# Reviewing a minibinder against cobalt-precorrin 5A hydrolase/precorrin-3B C17-methyltransferase

The starting design was a 63-residue minibinder that laid its third strand alongside a target strand, with its helix resting on the neighbouring surface. The target was cobalt-precorrin 5A hydrolase/precorrin-3B C17-methyltransferase from Pseudomonadota, possibly a single domain of it.

Target sequence: MTGITFDNSRRHVLGLGCERGTPPDEVMALAAEVLSLGGLVPDELAAIASIDGRAGEPAIVEAARHFGVPLLFFSAARLEEETPRLKNPSDIVFSQVGCHGVAESAALAVCGCNAELAVPKIKSAHATAAIARMRLQKE

Starting binder: MPPFRITPKVEKIKNGYRIKMEIIPYYDKDKDFKEAFRIAKRIAKKLEKEYGAESYYIFIFKN

Predicted structure:
């Protein structure tokens, strides 16, 4: 358990991938786009997540500051555990970083086994974004 | 006065261990954040080897 608290109003996680040096405005625009596709407002995000190789990347750190949420960064080995649930696995990404996805995998990893992809991966020139949703008890 | 605190945690999972590194940033400076990540990743890799852990991740609290 990652320590993120989920409830009916805040049960989504934004997963991000980007190249080193990606402009923060590009990542923020992509985040707004993926939220719009999911019919979500910013307050519905519980966390932002990515791969540990992008720890300290200004664009990702600034996104977390903007949304006011915790950041999580996962090793490639942890992200690869999510590969059976990916909508958009990539052999090219695997050859580069050792896991078949970053944005989708990171979002799912925060939510855990009781999660689904709410918005599959979308991409910009240098970045990717996806949203996972924590399934909460219906009653 | 340190600009952040790092707390290592070892999580038991079904078939082994996972390393969680918690970071509490005290200031909103990119340099401190990068240094905290560098240190946390180094400790995480050492603990991963020590415990034979399956993986690690880093959790950063919001300010």
């Amino acid at each position: 358990m990652t320590g993120i608290t989920f409830d009916n109003s805040r049960r989504h996680v934004l997963g991000l991938g980007c190249e080193r040096g990606t402009p923060p405005d590009e990542v923020m625009a992509l985040a707004a786009e993926v939220l719009s596709l999911g019919g979500l407002v910013p307050d519905e995000l519980a966390a932002i997540a990515s791969i540990d190789g992008r720890a300290g990347e200004p664009a990702i750190v600034e996104a977390a500051r903007h949304f006011g949420v915790p950041l999580l960064f996962f090793s490639a080995a942890r992200l690869e555990e999510e590969t059976p649930r990916l909508k958009n696995p990539s052999d090219i990404v695997f050859s580069q970083v050792g896991c078949h996805g970053v944005a989708e995998s990171a979002a799912l990893a925060v939510c855990g086994c009781n999660a689904e992809l709410a918005v599959p991966k979308i991409k910009s020139a240098h970045a990717t974004a996806a949203i996972a949703r924590m399934r909460l008890q219906k009653e | 006065m340190p600009p952040f605190r790092i707390t290592p945690k070892v999580e038991k999972i079904k078939n082994g261990y996972r390393i969680k590194m918690e970071i509490i940033p005290y200031y909103d400076k990119d340099k401190d954040f990068k240094e905290a990540f560098r240190i946390a990743k180094r400790i995480a890799k050492k603990l991963e080897k020590e415990y034979g852990a399956e993986s690690y991740y880093i959790f950063i609290f919001k300010n």

Binder Y56, I58 and I60 made backbone hydrogen bonds with target S75, F73 and L71. From the binder's helix, F33 lay against target G56, V61 and L71, and F37 against target A55. Salt bridges joined binder R18 to target E81, binder K41 to target D52, and binder D28 and D30 to target R65.

All structures and outcomes here are model predictions, untested by experiment. Each trial mutated the best binder so far, called the reference.

## Trial 1: E11D and Y56R

In summary, E11D with Y56R was a large predicted setback. On the third strand, tyrosine 56 had hydrogen-bonded to target D52 and paired with target S75. Arginine instead reached target A77 and formed a salt bridge with target E81. On the first strand, the shorter D11 lost a faint contact with target M1. Either mutation could have been responsible.

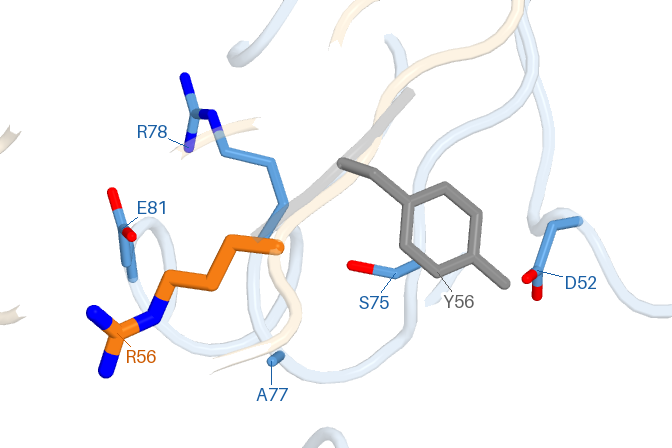
Y56R near target D52, S75, A77 and E81, with the old side chain gray, the new one orange and target residues blue. Here and below, any dashes link polar atoms that lie close in one sampled model; the text counts only contacts that most of the models share.

## Trial 2: I58Y

According to the model, I58Y likely had little effect on binding. This third-strand position exchanged its backbone pairing with target F73 for packing against target I4, P70 and L72, while binder D30 lost its salt bridge. Gains and losses may have cancelled, and the reference stood.

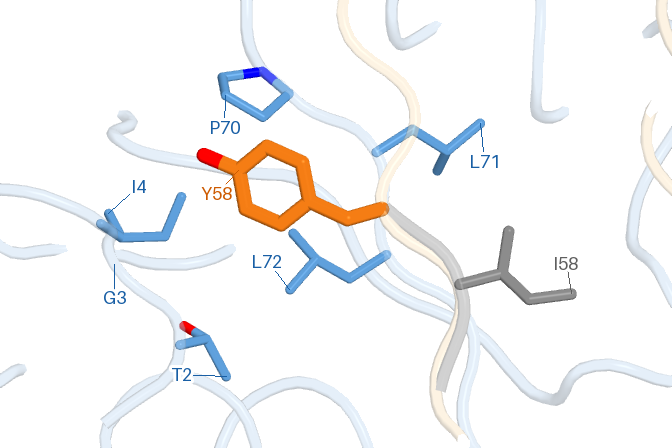
I58Y near target I4, P70 and L72, with the old binder laid onto the new pose.

## Trial 3: G52N and K62P

Predicted affinity was maintained after G52N and K62P, and neither was kept. Loop position 52 had no lasting target contact in either form. Proline 62 gave up lysine's hydrogen bond to the backbone of target G68, stayed against target V69 and added target P70, perhaps an even trade.

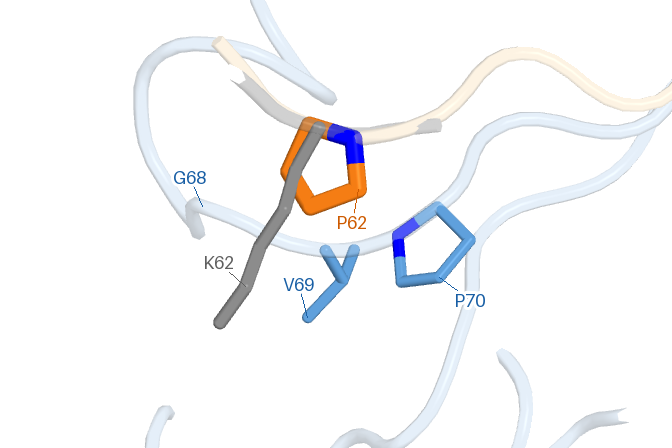
K62P beside target G68, V69 and P70.

## Trial 4: Y56Q

Y56Q destabilized the modelled complex. Glutamine touched target F74 but lost tyrosine's bonds to target D52 and S75, and binder K20 let go of target T2. A flexible polar side chain probably supported this strand less well than an aromatic ring.

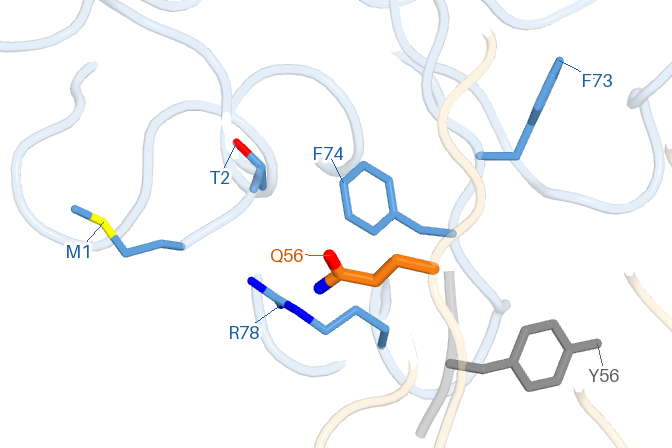
Y56Q near target T2, F73 and F74, with the old binder laid onto the new pose.

## Trial 5: E11K and F37H

E11K with F37H amounted to a neutral change in the prediction. K11 grazed target M1, as glutamate had. On the helix, H37 preserved the contact with target A55 and added target D52, suggesting that a more polar ring could fit there. The pair was not adopted.

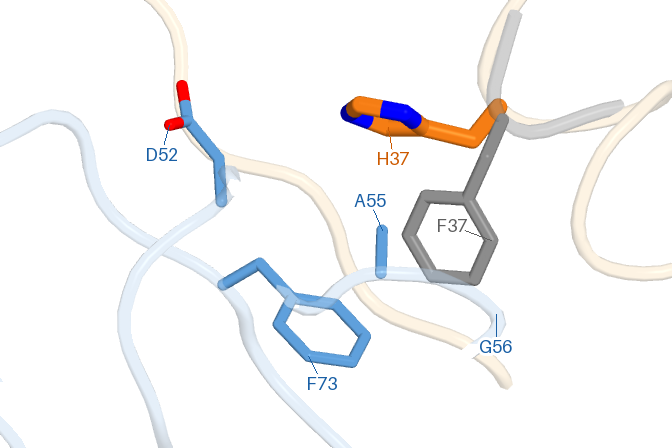
F37H near target D52, A55, G56 and F73.

## Trial 6: R18T

The model indicated that R18T likely diminished binding. From the second strand, arginine had lain against target R78, despite their like charges, and formed a salt bridge with target E81. Threonine made no steady contact, presumably because it lacked the reach and the charge.

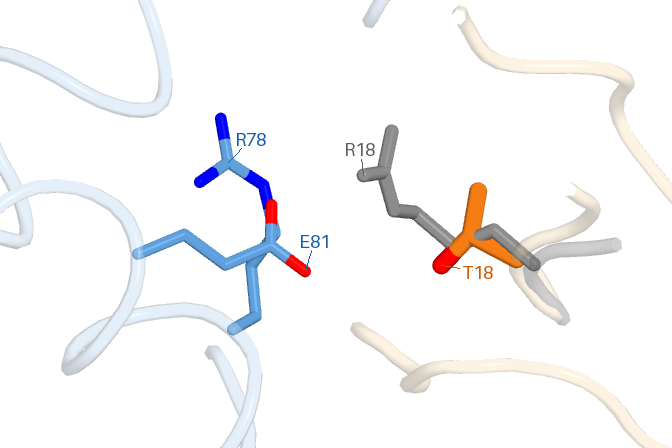
R18T with target R78 and E81.

## Trial 7: K20Q

Computed affinity increased following K20Q, which became the reference. Like lysine, glutamine on the second strand hydrogen-bonded to the backbone of target T2. Elsewhere, binder R18 gained a bond to the backbone of target M1 and binder F61 settled against target V61 and R65, although binder D30 lost its salt bridge. Removing a positive charge near binder R18 may have favoured this arrangement.

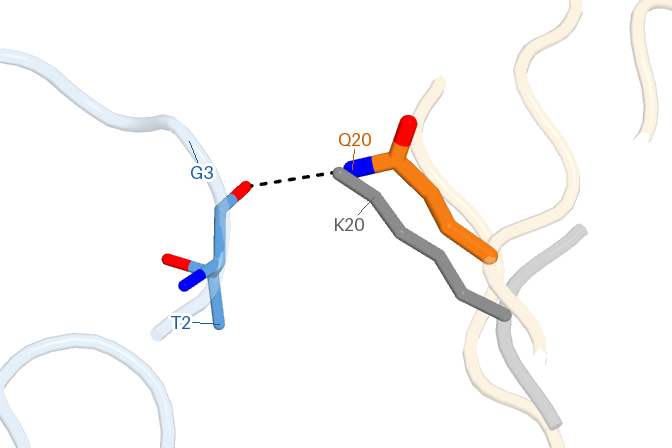
K20Q beside target T2 and G3.

## Trial 8: I58V

I58V left the predicted stability of the complex about unchanged and was not kept. In the new reference, I58 lay against target P70 and L72. Valine, one carbon smaller, retained only target L72, and binder R18 lost its bond to target M1. Together with I58Y, this suggested some freedom in side-chain size.

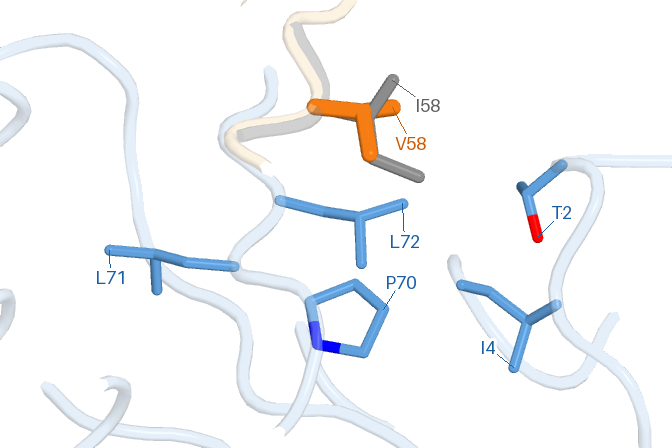
I58V near target I4, P70 and L72.

## Trial 9: Y27S and G52N

Y27S with G52N was, on balance, a predicted improvement, and both were carried forward. In the loop before the helix, Y27 had made no steady target contact, whereas the backbone of S27 hydrogen-bonded to target R65. Binder D28 ceased packing there, and N52 remained off the interface. The smaller serine may have let its loop approach, but neither mutation was tested alone.

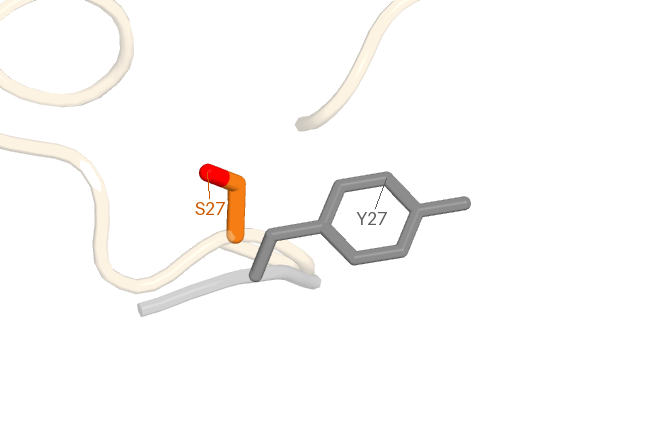
Y27S, with no target residue close enough to be drawn.

## Trial 10: R18K and D28P

By the model's account, R18K with D28P likely made no difference to binding, so the reference stayed. Lysine only brushed target M1, where arginine had bonded to the backbone, but binder Y56 picked up a bond there, possibly compensating. Loop position 28 remained in marginal contact with target R65.

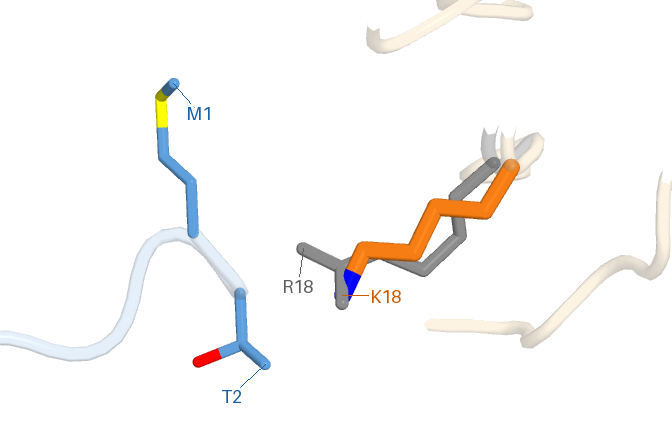
R18K beside target M1 and T2.

## Trial 11: Q20N and Y57W

Expected affinity decreased sharply with Q20N and Y57W. Asparagine, a methylene shorter than glutamine, lost the bond to target T2. In the reference, binder Y57 now paired with target F73 and lay against both it and target D52. Tryptophan held only target F73, and the binder's helix lost contacts with target D52 and G56. Short reach, excess bulk or both may have been to blame.

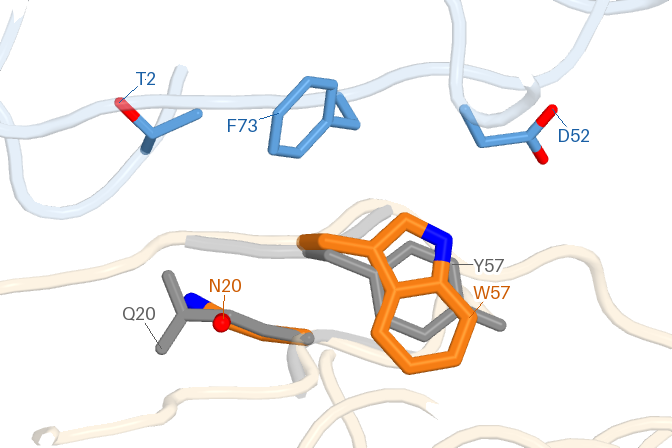
Y57W and Q20N with target T2, D52 and F73.

## Trial 12: P25E

P25E strongly destabilized the computed complex. Both side chains at this second-strand position only skimmed target R65, yet the binder shifted. Its R18 turned to target R78 and E81, and the hydrogen bonds from binder R18, Q20 and S27 to target M1, T2 and R65 disappeared. Proline's rigidity may have helped set the pose.

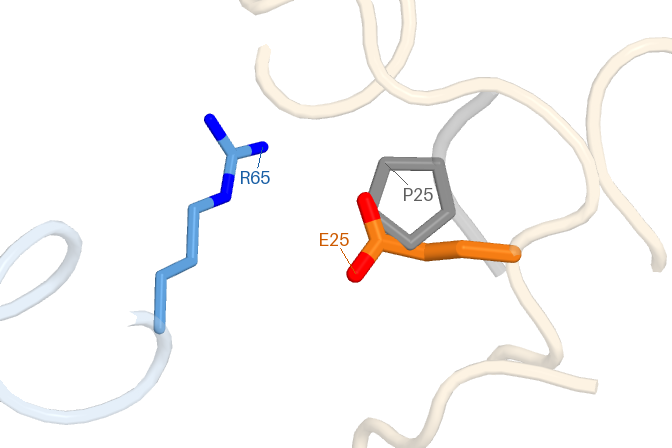
P25E near target R65.

## Trial 13: R18H and F37Q

The prediction for R18H with F37Q was a major setback. Histidine lost arginine's bond to target M1. Glutamine 37 stayed against target A55 and bonded to its backbone but left target D52, while binder S27, F33 and K34 also lost contacts. Shortening one side chain and removing a ring from the other could each have contributed.

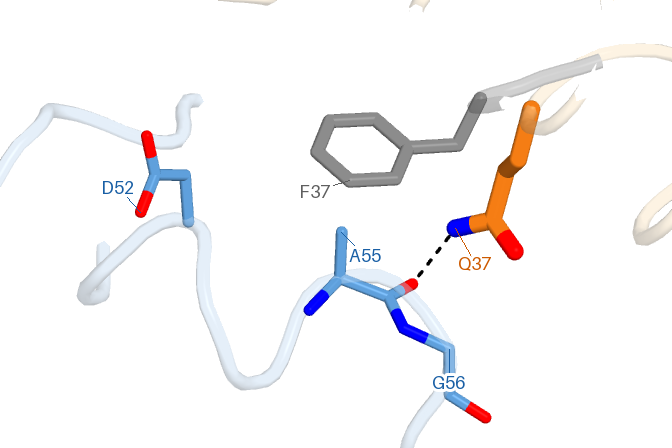
F37Q beside target D52, A55 and G56.

## Trial 14: Q20T and Y57K

In the model, Q20T with Y57K likely weakened binding greatly. Threonine lost the bond to target T2. Lysine touched target F74, abandoning tyrosine's packing on target D52 and F73 and its backbone pairing. As in trial 11, a shorter residue 20 accompanied the loss of Y57, so their effects could not be separated.

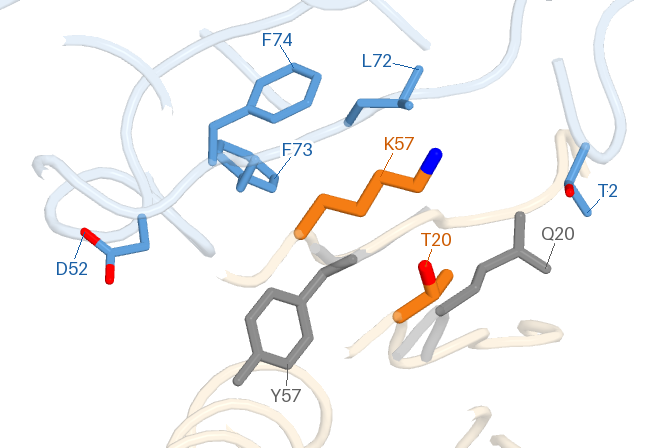
Y57K and Q20T near target T2, D52, F73 and F74.

## Trial 15: P25M

Modelled affinity fell steeply after P25M. Methionine lost proline's slight contact with target R65, and the pose shifted, shedding the same hydrogen bonds as with P25E. Similar results from a charged and a nonpolar replacement pointed to the loss of proline's backbone constraint.

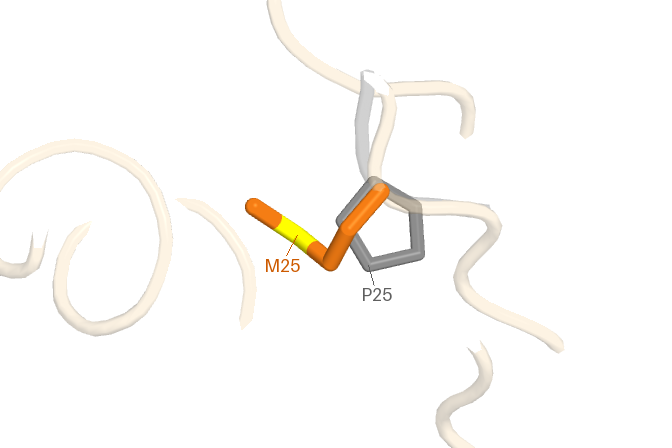
P25M, with the old binder laid onto the new pose and no target residue close enough to be drawn.

## Trial 16: F33I

F33I left the modelled complex about as stable as before and was not adopted. Phenylalanine on the helix had covered target A55, G56 and V61, while isoleucine only grazed these and target R65. Close packing here appeared dispensable, at least with another hydrophobic residue in place.

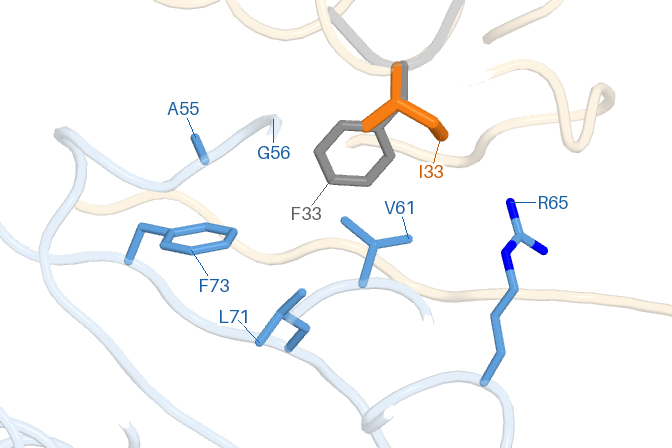
F33I near target A55, G56, V61 and R65.

## Trial 17: E11L

E11L came out as a large predicted setback. Leucine lost glutamate's faint contact with target M1, and the pose shifted. Binder R18, Q20 and S27 lost their bonds to target M1, T2 and R65, while binder R18 moved to target E81 and binder D28 bonded to target R65. The small local change did not explain so large an effect.

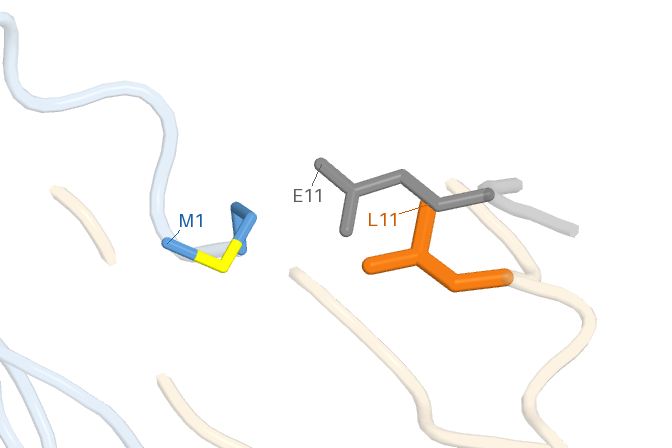
E11L near target M1.

## The resulting design

The best design came from trial 9. It carried K20Q, Y27S and G52N and was predicted to be far better than the start, with a confidently modelled interface.

Final binder: MPPFRITPKVEKIKNGYRIQMEIIPYSDKDKDFKEAFRIAKRIAKKLEKEYNAESYYIFIFKN

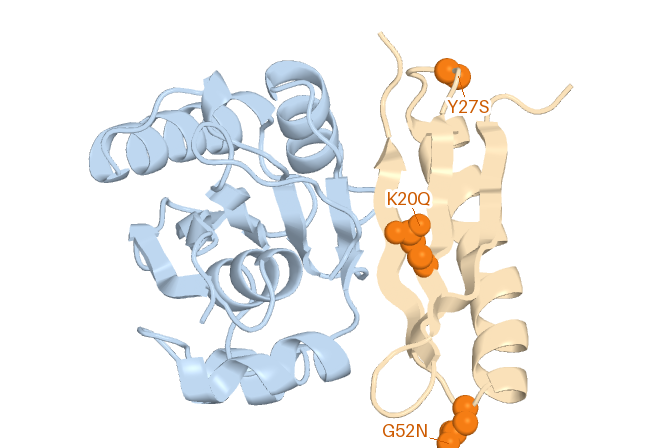
The final complex, with the target pale blue, the binder pale orange and side chains that differ from the start as orange spheres.

## What this target wants from a binder

The predictions favoured an aromatic and hydrophobic strand paired with the target's own. In the final register, shifted by one residue from the start, binder Y57 and F59 paired with target F73 and L71. Binder Y56 and I58 lay over target L72 and its neighbours, and binder F61 met the target helix. Binder position 58 tolerated different hydrophobic sizes, position 33 accepted isoleucine, and position 37 accepted histidine in a double mutant.

Around that core, the model preferred long hydrogen-bond donors at binder positions 18 and 20, reaching the backbone of target M1 and T2, with neutral glutamine best at 20. It also favoured the loop in which binder S27 bonded to target R65.

The predictions argued against replacing binder P25 or putting leucine at 11, although both positions scarcely met the target. They also disfavoured flexible polar residues at 56 and a short side chain at 18. Shortening binder Q20 and replacing Y57 fared badly too, though these were only tested together.